# Side-chain swaps in a nanobody against an archaeal transcription elongation factor

Target, a transcription elongation factor from Candidatus Bathyarchaeota archaeon (possibly one domain of it): MKRKDAKAKPKTKAKRHGVKFCPRCGSTNVFWASGLPQLWSVWECRDCGYRGPLILEDGKLAAKLREEYLKRIARKR

Starting nanobody: QLQLVESGGGLVQAGGSMRLSCAASRNINYLAMGWHRQAPGKQRELVAKIFKDYPSYADSVKGRFTISRDNTKNTVYLQMNSLKVEDTAVYYCAAFDIHDNEFYWGQGTQVTVSS

The two are predicted to dock like this:
Amino acid sequence: MKRKDAKAKPKTKAKRHGVKFCPRCGSTNVFWASGLPQLWSVWECRDCGYRGPLILEDGKLAAKLREEYLKRIARKR
Amino acid sequence: QLQLVESGGGLVQAGGSMRLSCAASRNINYLAMGWHRQAPGKQRELVAKIFKDYPSYADSVKGRFTISRDNTKNTVYLQMNSLKVEDTAVYYCAAFDIHDNEFYWGQGTQVTVSS
């Protein structure tokens, strides 16, 4: 039976600010930690301890960096 | 420990071109590297930065400056075209290491654009 209510689902688009990703580990568990007016924004990652001015909005780059991160920590062991 | 060695500054005529280089003492694959500039009496400002294949530019230089990197030489370049007198400043190479949360700065190189 065809659905009577075939209304389109809301489009999932990045019309607003997208998800932020840690440049070290690729995690989305990040937040802006700076409360002071500084020349550099400071982002923090709760998963790996990254702190710095760089944050990623590109999920493909973040996934690549996460793969590289996992290789790096596995090499430590 | 990261050392940055800048080169390429000098005097150039307005409308001309100049390329700055910044050589790092180790692999740059996980460095966010870039250029800042400071004109007399002004605050230091970000000009351009690059991380992996992702460059970013200040609005005042978009379309005129290009940042690039060569991982085999551990070097970042700033190609400056269509130079204006307003581009006159000391240009500083900067790097941020995403693994140790540290900033590193070069000594600065003077760029002077004459009309």

The target site combines a helical face (L61, L65, E68, R72), a strand (G49 to G52) and loop residues (P23, R24, P53, L54, L56). In the starting nanobody, Y30 of CDR1 reaches the helical face, F51 of CDR2 lies among the target's leucines, and CDR3 covers the strand and neighboring loops.

Numbering is sequential along each chain and follows no antibody scheme. All structures and binding effects here are computed, not measured, and may be mistaken.

## Variant 1: H99D

H99D, in CDR3, is predicted to be beneficial. The histidine hydrogen-bonds to target R72 and rests against it. Aspartate forms a salt bridge there and keeps the backbone hydrogen bond to target R24. Binder Y30 also settles against target E68 and R72, gaining a hydrogen bond to the arginine. A negative charge likely suits R72 better than a mostly neutral ring does. This variant becomes the running best.

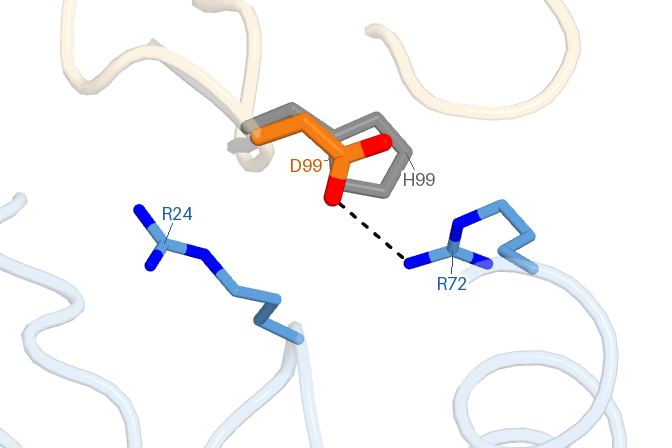
H99D beside target R24 and R72, with the old side chain in gray, the new one in orange and target residues in blue. Each close-up shows one of several predicted models, with close polar atoms joined by dashes; some don't hold up in repeat predictions, and the text doesn't count them.

## Variant 2: K52Y

K52Y, in CDR2, is expected to reduce affinity sharply. Lysine makes a salt bridge with target E68. Tyrosine offers that glutamate a hydrogen bond and lies against it and target L61 and L65, but the added surface apparently cannot replace the charge pair. The running best keeps K52.

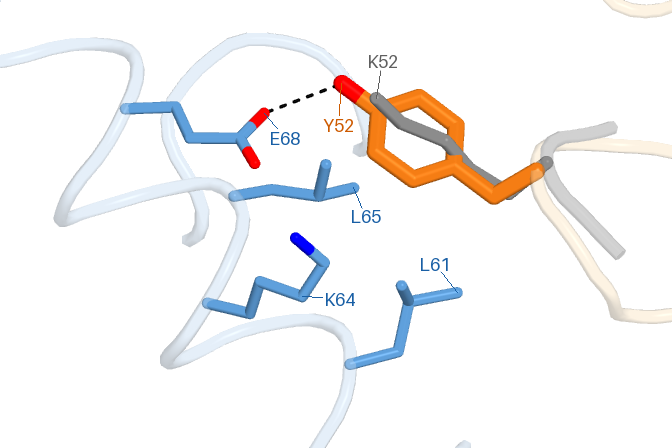
K52Y with target L61, K64, L65 and E68.

## Variant 3: K52Y and F103Y

With K52Y and the CDR3 swap F103Y together, the modelled interaction gets much weaker. Y52 again trades the salt bridge to target E68 for a hydrogen bond and leucine contacts, while either ring at binder position 103 touches target P53. Binder Y54 gains contact with target D58, but binder Y30 and N101 lose some packing. Since K52Y is costly alone, the effect of F103Y is unclear. Neither swap is kept.

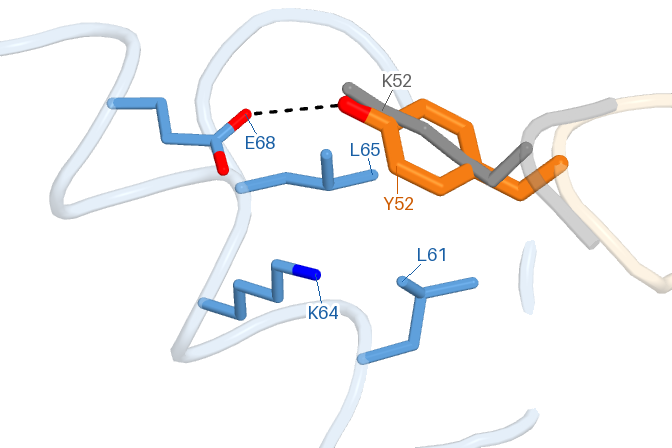
The K52Y swap of this pair, near target L61, K64, L65 and E68.

## Variant 4: Y30H

Y30H, in CDR1, is predicted to destabilize the complex considerably. Tyrosine lies along target E68 and R72 and hydrogen-bonds to both, whereas histidine retains only the bond to R72. Binder N101 also loses its contacts with target G49 and Y50. The smaller ring seems unable to span the charged pair, and Y30 stays.

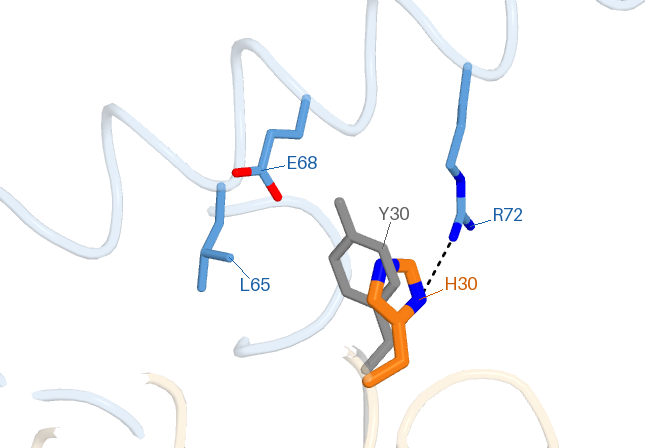
Y30H facing target L65, E68 and R72.

## Variant 5: F96Y

F96Y, in CDR3, is expected to hurt badly. Phenylalanine covers target Y50, G52 and P53. Tyrosine preserves this and adds contact with target R51, including a hydrogen bond to its backbone, so the contacts do not explain the loss. Possibly, burying a polar group here costs more than the bond returns. The running best is unchanged.

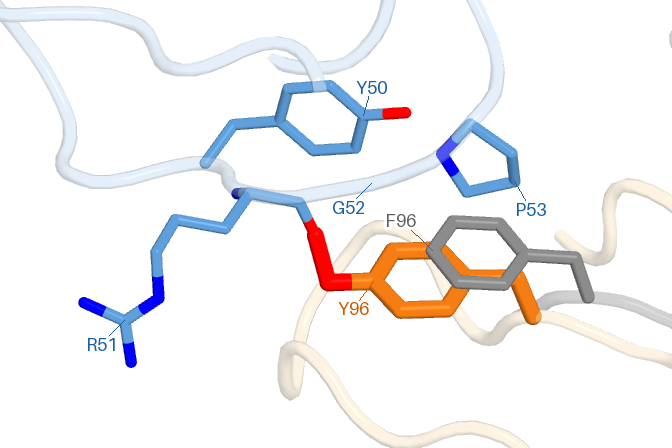
F96Y over target Y50, R51, G52 and P53.

## Variant 6: Y30D

Y30D is predicted to be strongly deleterious. The variant cannot be placed reliably on the target, so its contacts are unknown. Aspartate lacks the ring and reach with which tyrosine engages target E68 and R72, and E68 may repel it. The swap is dropped.

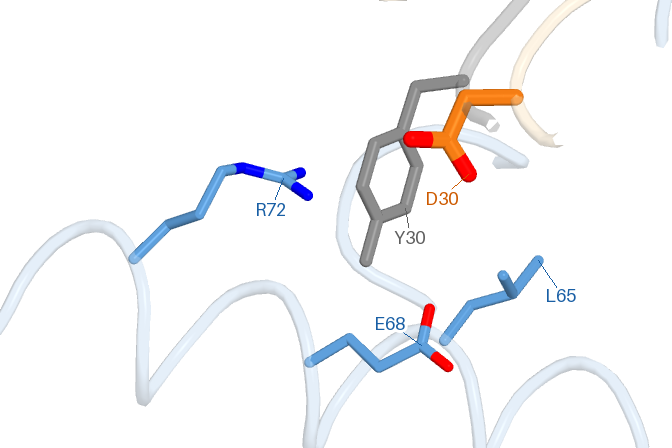
Y30D with target L65, E68 and R72.

## Variant 7: Y54I and F103W

Y54I in CDR2 and F103W in CDR3 are together expected to enhance affinity. Binder Y54 rests on target L61, which isoleucine only grazes. Tryptophan takes over the phenylalanine's contact with target P53, and binder K52 now lies against target L61 and L65. A broader ring on the proline or a better seated lysine could be responsible, but neither swap is tested alone. Both join H99D in the running best.

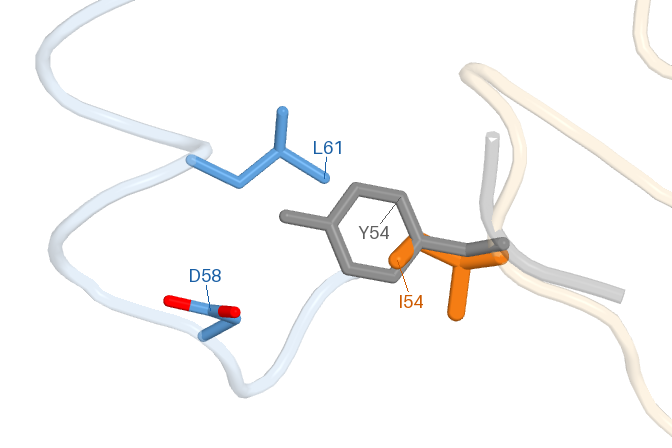
Y54I next to target D58 and L61.

## Variant 8: Y30K

The modelled interaction becomes far weaker with Y30K. The tyrosine's hydrogen bonds and packing with target E68 and R72 give way to a positive charge close to R72. Binder K52 also loses its salt bridge to target E68 and its contact with target L65. Repulsion probably compounds the loss of the ring, and Y30 is retained.

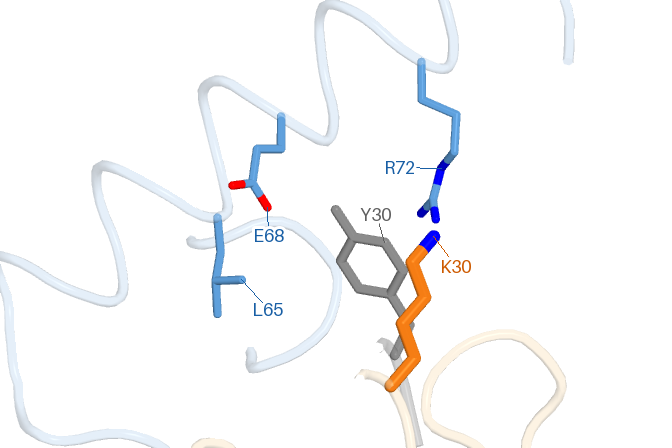
Y30K near target L65, E68 and R72.

## Variant 9: F96Q

F96Q is predicted to destabilize the complex severely. Glutamine hydrogen-bonds to the backbone of target R51 but gives up the ring's contact with target Y50, G52 and P53. Binder D99 loses its backbone bond to target R24, and binder K52 leaves target L61. As with tyrosine, a polar group seems a poor fit here, so F96 stays.

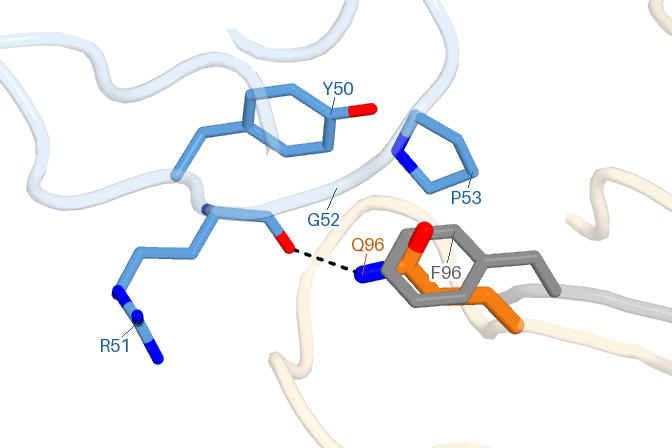
F96Q with target Y50, R51, G52 and P53.

## Variant 10: K52Y and F96I

Combining K52Y with F96I is expected to reduce affinity greatly. No dependable model of the new contacts emerges. The pair removes both the charge that meets target E68 and the flat ring over the target strand, and the isoleucine's share of the loss cannot be separated. Neither is carried forward.

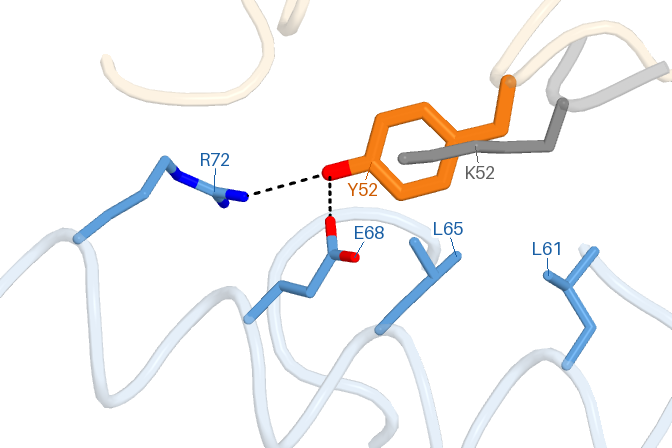
K52Y among target L61, L65, E68 and R72.

## Variant 11: S56D

S56D, in CDR2, is predicted to be neutral. Neither serine nor aspartate makes a lasting contact with the target, which probably explains why the added charge matters little. The running best keeps S56.

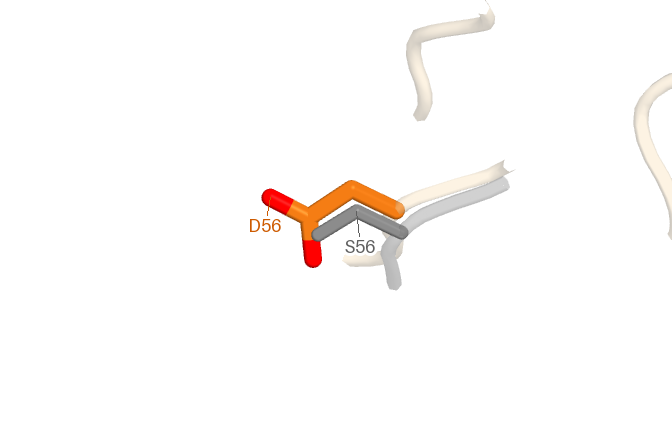
S56D, with no target residue close enough to be drawn.

## Variant 12: F51N and F96H

F51N with F96H is expected to hurt a great deal. In the running best, binder F51 nestles among target P23, L54, L56 and L65, while binder F96 covers the strand. The variant's position on the target is too uncertain to assign contacts, but making both residues more polar plausibly strips the interface of its hydrophobic center. Both phenylalanines stay.

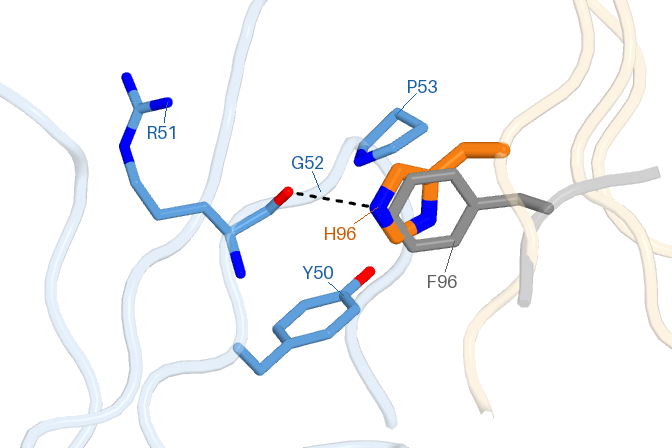
F96H with target Y50, R51, G52 and P53.

## Variant 13: F51P and D100H

The pair F51P and D100H is predicted to be highly deleterious. Again the model settles on no trustworthy arrangement. Binder D100, in CDR3, only brushes target R24, whereas proline removes the F51 ring from the target's leucine patch and may distort CDR2. That makes F51P the likelier cause, though it is not isolated. The pair is discarded.

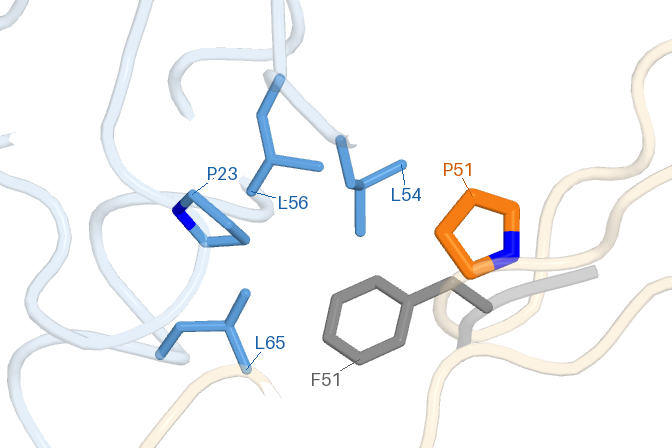
F51P laid onto the earlier design's pose, with target P23, L54, L56 and L65.

## Variant 14: F51Y and D99A

Together, F51Y and D99A make the modelled interaction much weaker. Tyrosine stays on target P23 and L54 and hydrogen-bonds to the P23 backbone, but loses target L56 and L65. Alanine keeps the backbone bond to target R24 and forfeits the salt bridge to target R72. Binder Y30 and N101 lose contacts too. Either swap could account for the result, and neither is kept.

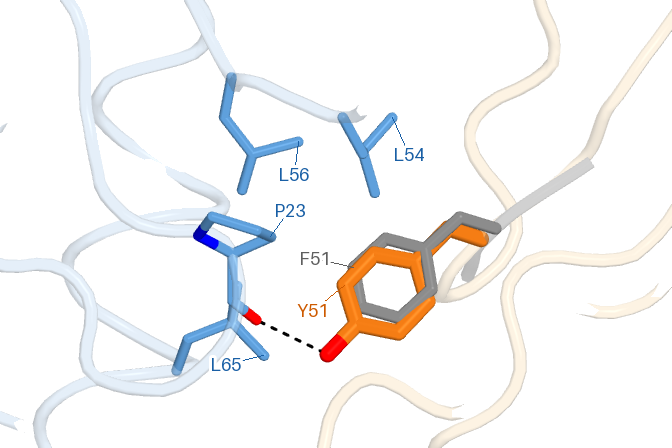
F51Y among target P23, L54, L56 and L65.

## Variant 15: N29G and K52L

N29G with K52L is expected to reduce affinity steeply. Binder position 29, in CDR1, has no stable target contact before or after. Leucine at 52 touches target L61 and L65 as lysine does, but cannot pair with target E68. Target L65 exchanges binder F51 for binder Y30, and binder A32 moves against target L54. The running best stands.

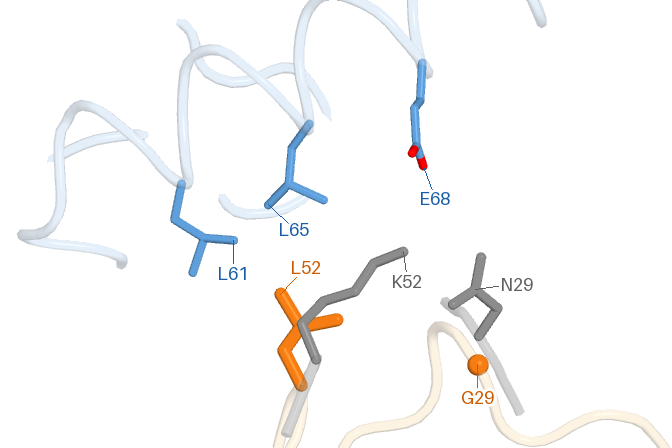
K52L and N29G, with target L61, L65 and E68.

## Variant 16: K52L

K52L alone is predicted to be strongly deleterious, so the previous loss does not require N29G. Leucine keeps contact with target L65 but loses target L61 and the E68 salt bridge. Binder F51 slips off target L65, while binder A32 and K49 gain contact with target L54. Tyrosine and leucine both lack the lysine's charge, which suggests that charge is what matters. K52 remains.

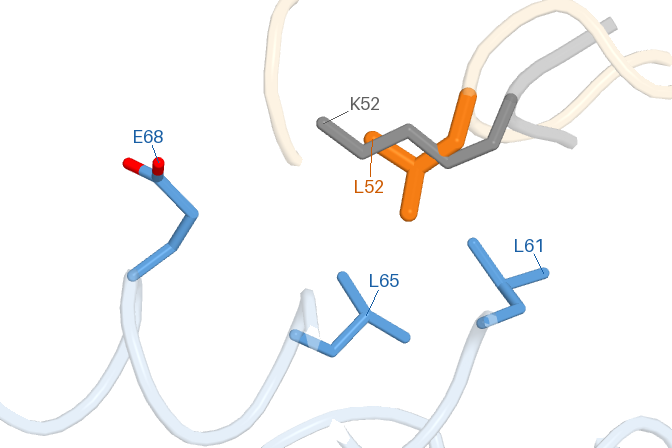
K52L beside target L61, L65 and E68.

## Variant 17: A32I

A32I, in CDR1, is predicted to stabilize the complex. Alanine hardly reaches target L54, while isoleucine sits against both that leucine and target P53. Binder F51 loses contact with target L56, and binder K52 with target L61, but filling space beside the nonpolar loop appears to outweigh this. A32I enters the running best.

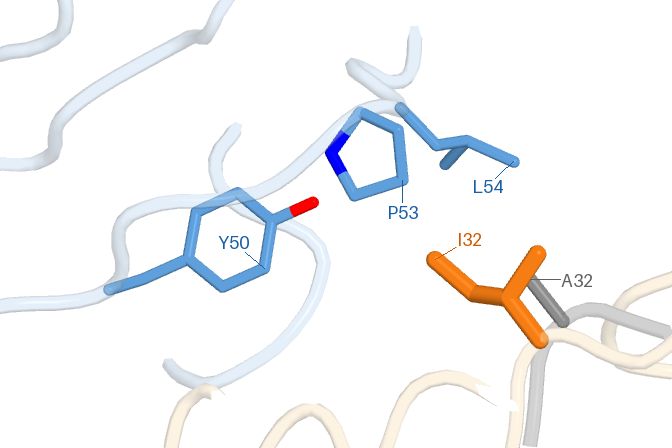
A32I with target Y50, P53 and L54.

## Variant 18: Y30W

Y30W is expected to hurt. Tryptophan lies against target L65 and E68, but loses the tyrosine's hydrogen bond to E68 and all contact with target R72. Aromatic bulk alone seems insufficient at this charged spot, and the swap is not kept.

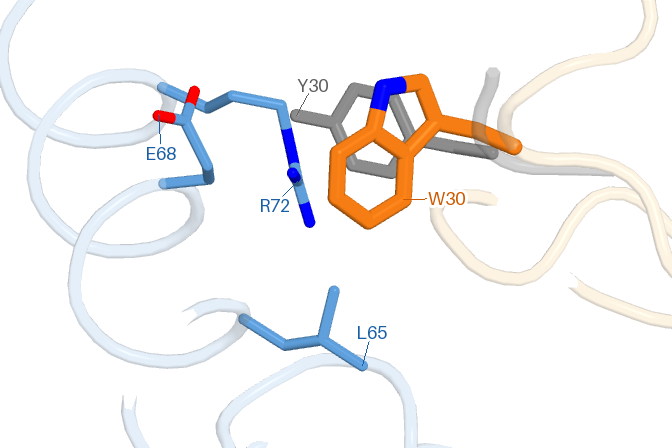
Y30W facing target L65, E68 and R72.

## The best design: A32I, Y54I, H99D and F103W

Variant 17 is the best overall, and its modelled interaction is much stronger than that of the starting nanobody.

Final sequence: QLQLVESGGGLVQAGGSMRLSCAASRNINYLIMGWHRQAPGKQRELVAKIFKDIPSYADSVKGRFTISRDNTKNTVYLQMNSLKVEDTAVYYCAAFDIDDNEWYWGQGTQVTVSS

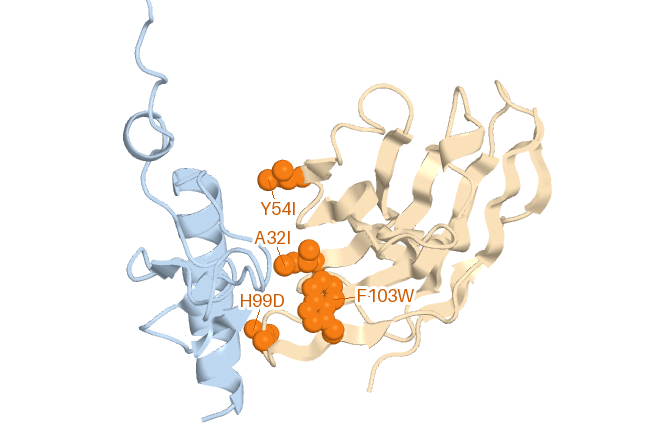
The whole final complex, with the target in pale blue, the binder in pale orange and the side chains that differ from the start as orange spheres.

## What this target wants from a binder

The predictions favor nonpolar side chains over the target's strand and leucine patch. Binder F96 covers target Y50 to P53, and binder I32 fills in beside target P53 and L54. Binder F51 meets target P23, L54 and L65, although the evidence for it comes only from paired swaps. Binder I54 and W103 are favored as a pair.

On the helical face, the predictions favor complementary charge: binder K52 for target E68 and binder D99 for target R72, with binder Y30 hydrogen-bonding to both target residues. Binder I98 and N101 contact target R24 and the strand, but are never varied.

The swaps to avoid are those that remove the charge at binder position 52, bring polar groups to 96, or replace the tyrosine at 30 with a charged residue, histidine or tryptophan. In these models, a new hydrogen bond or extra packing does not make up for a lost salt bridge, and the nonpolar surface is best met by nonpolar side chains.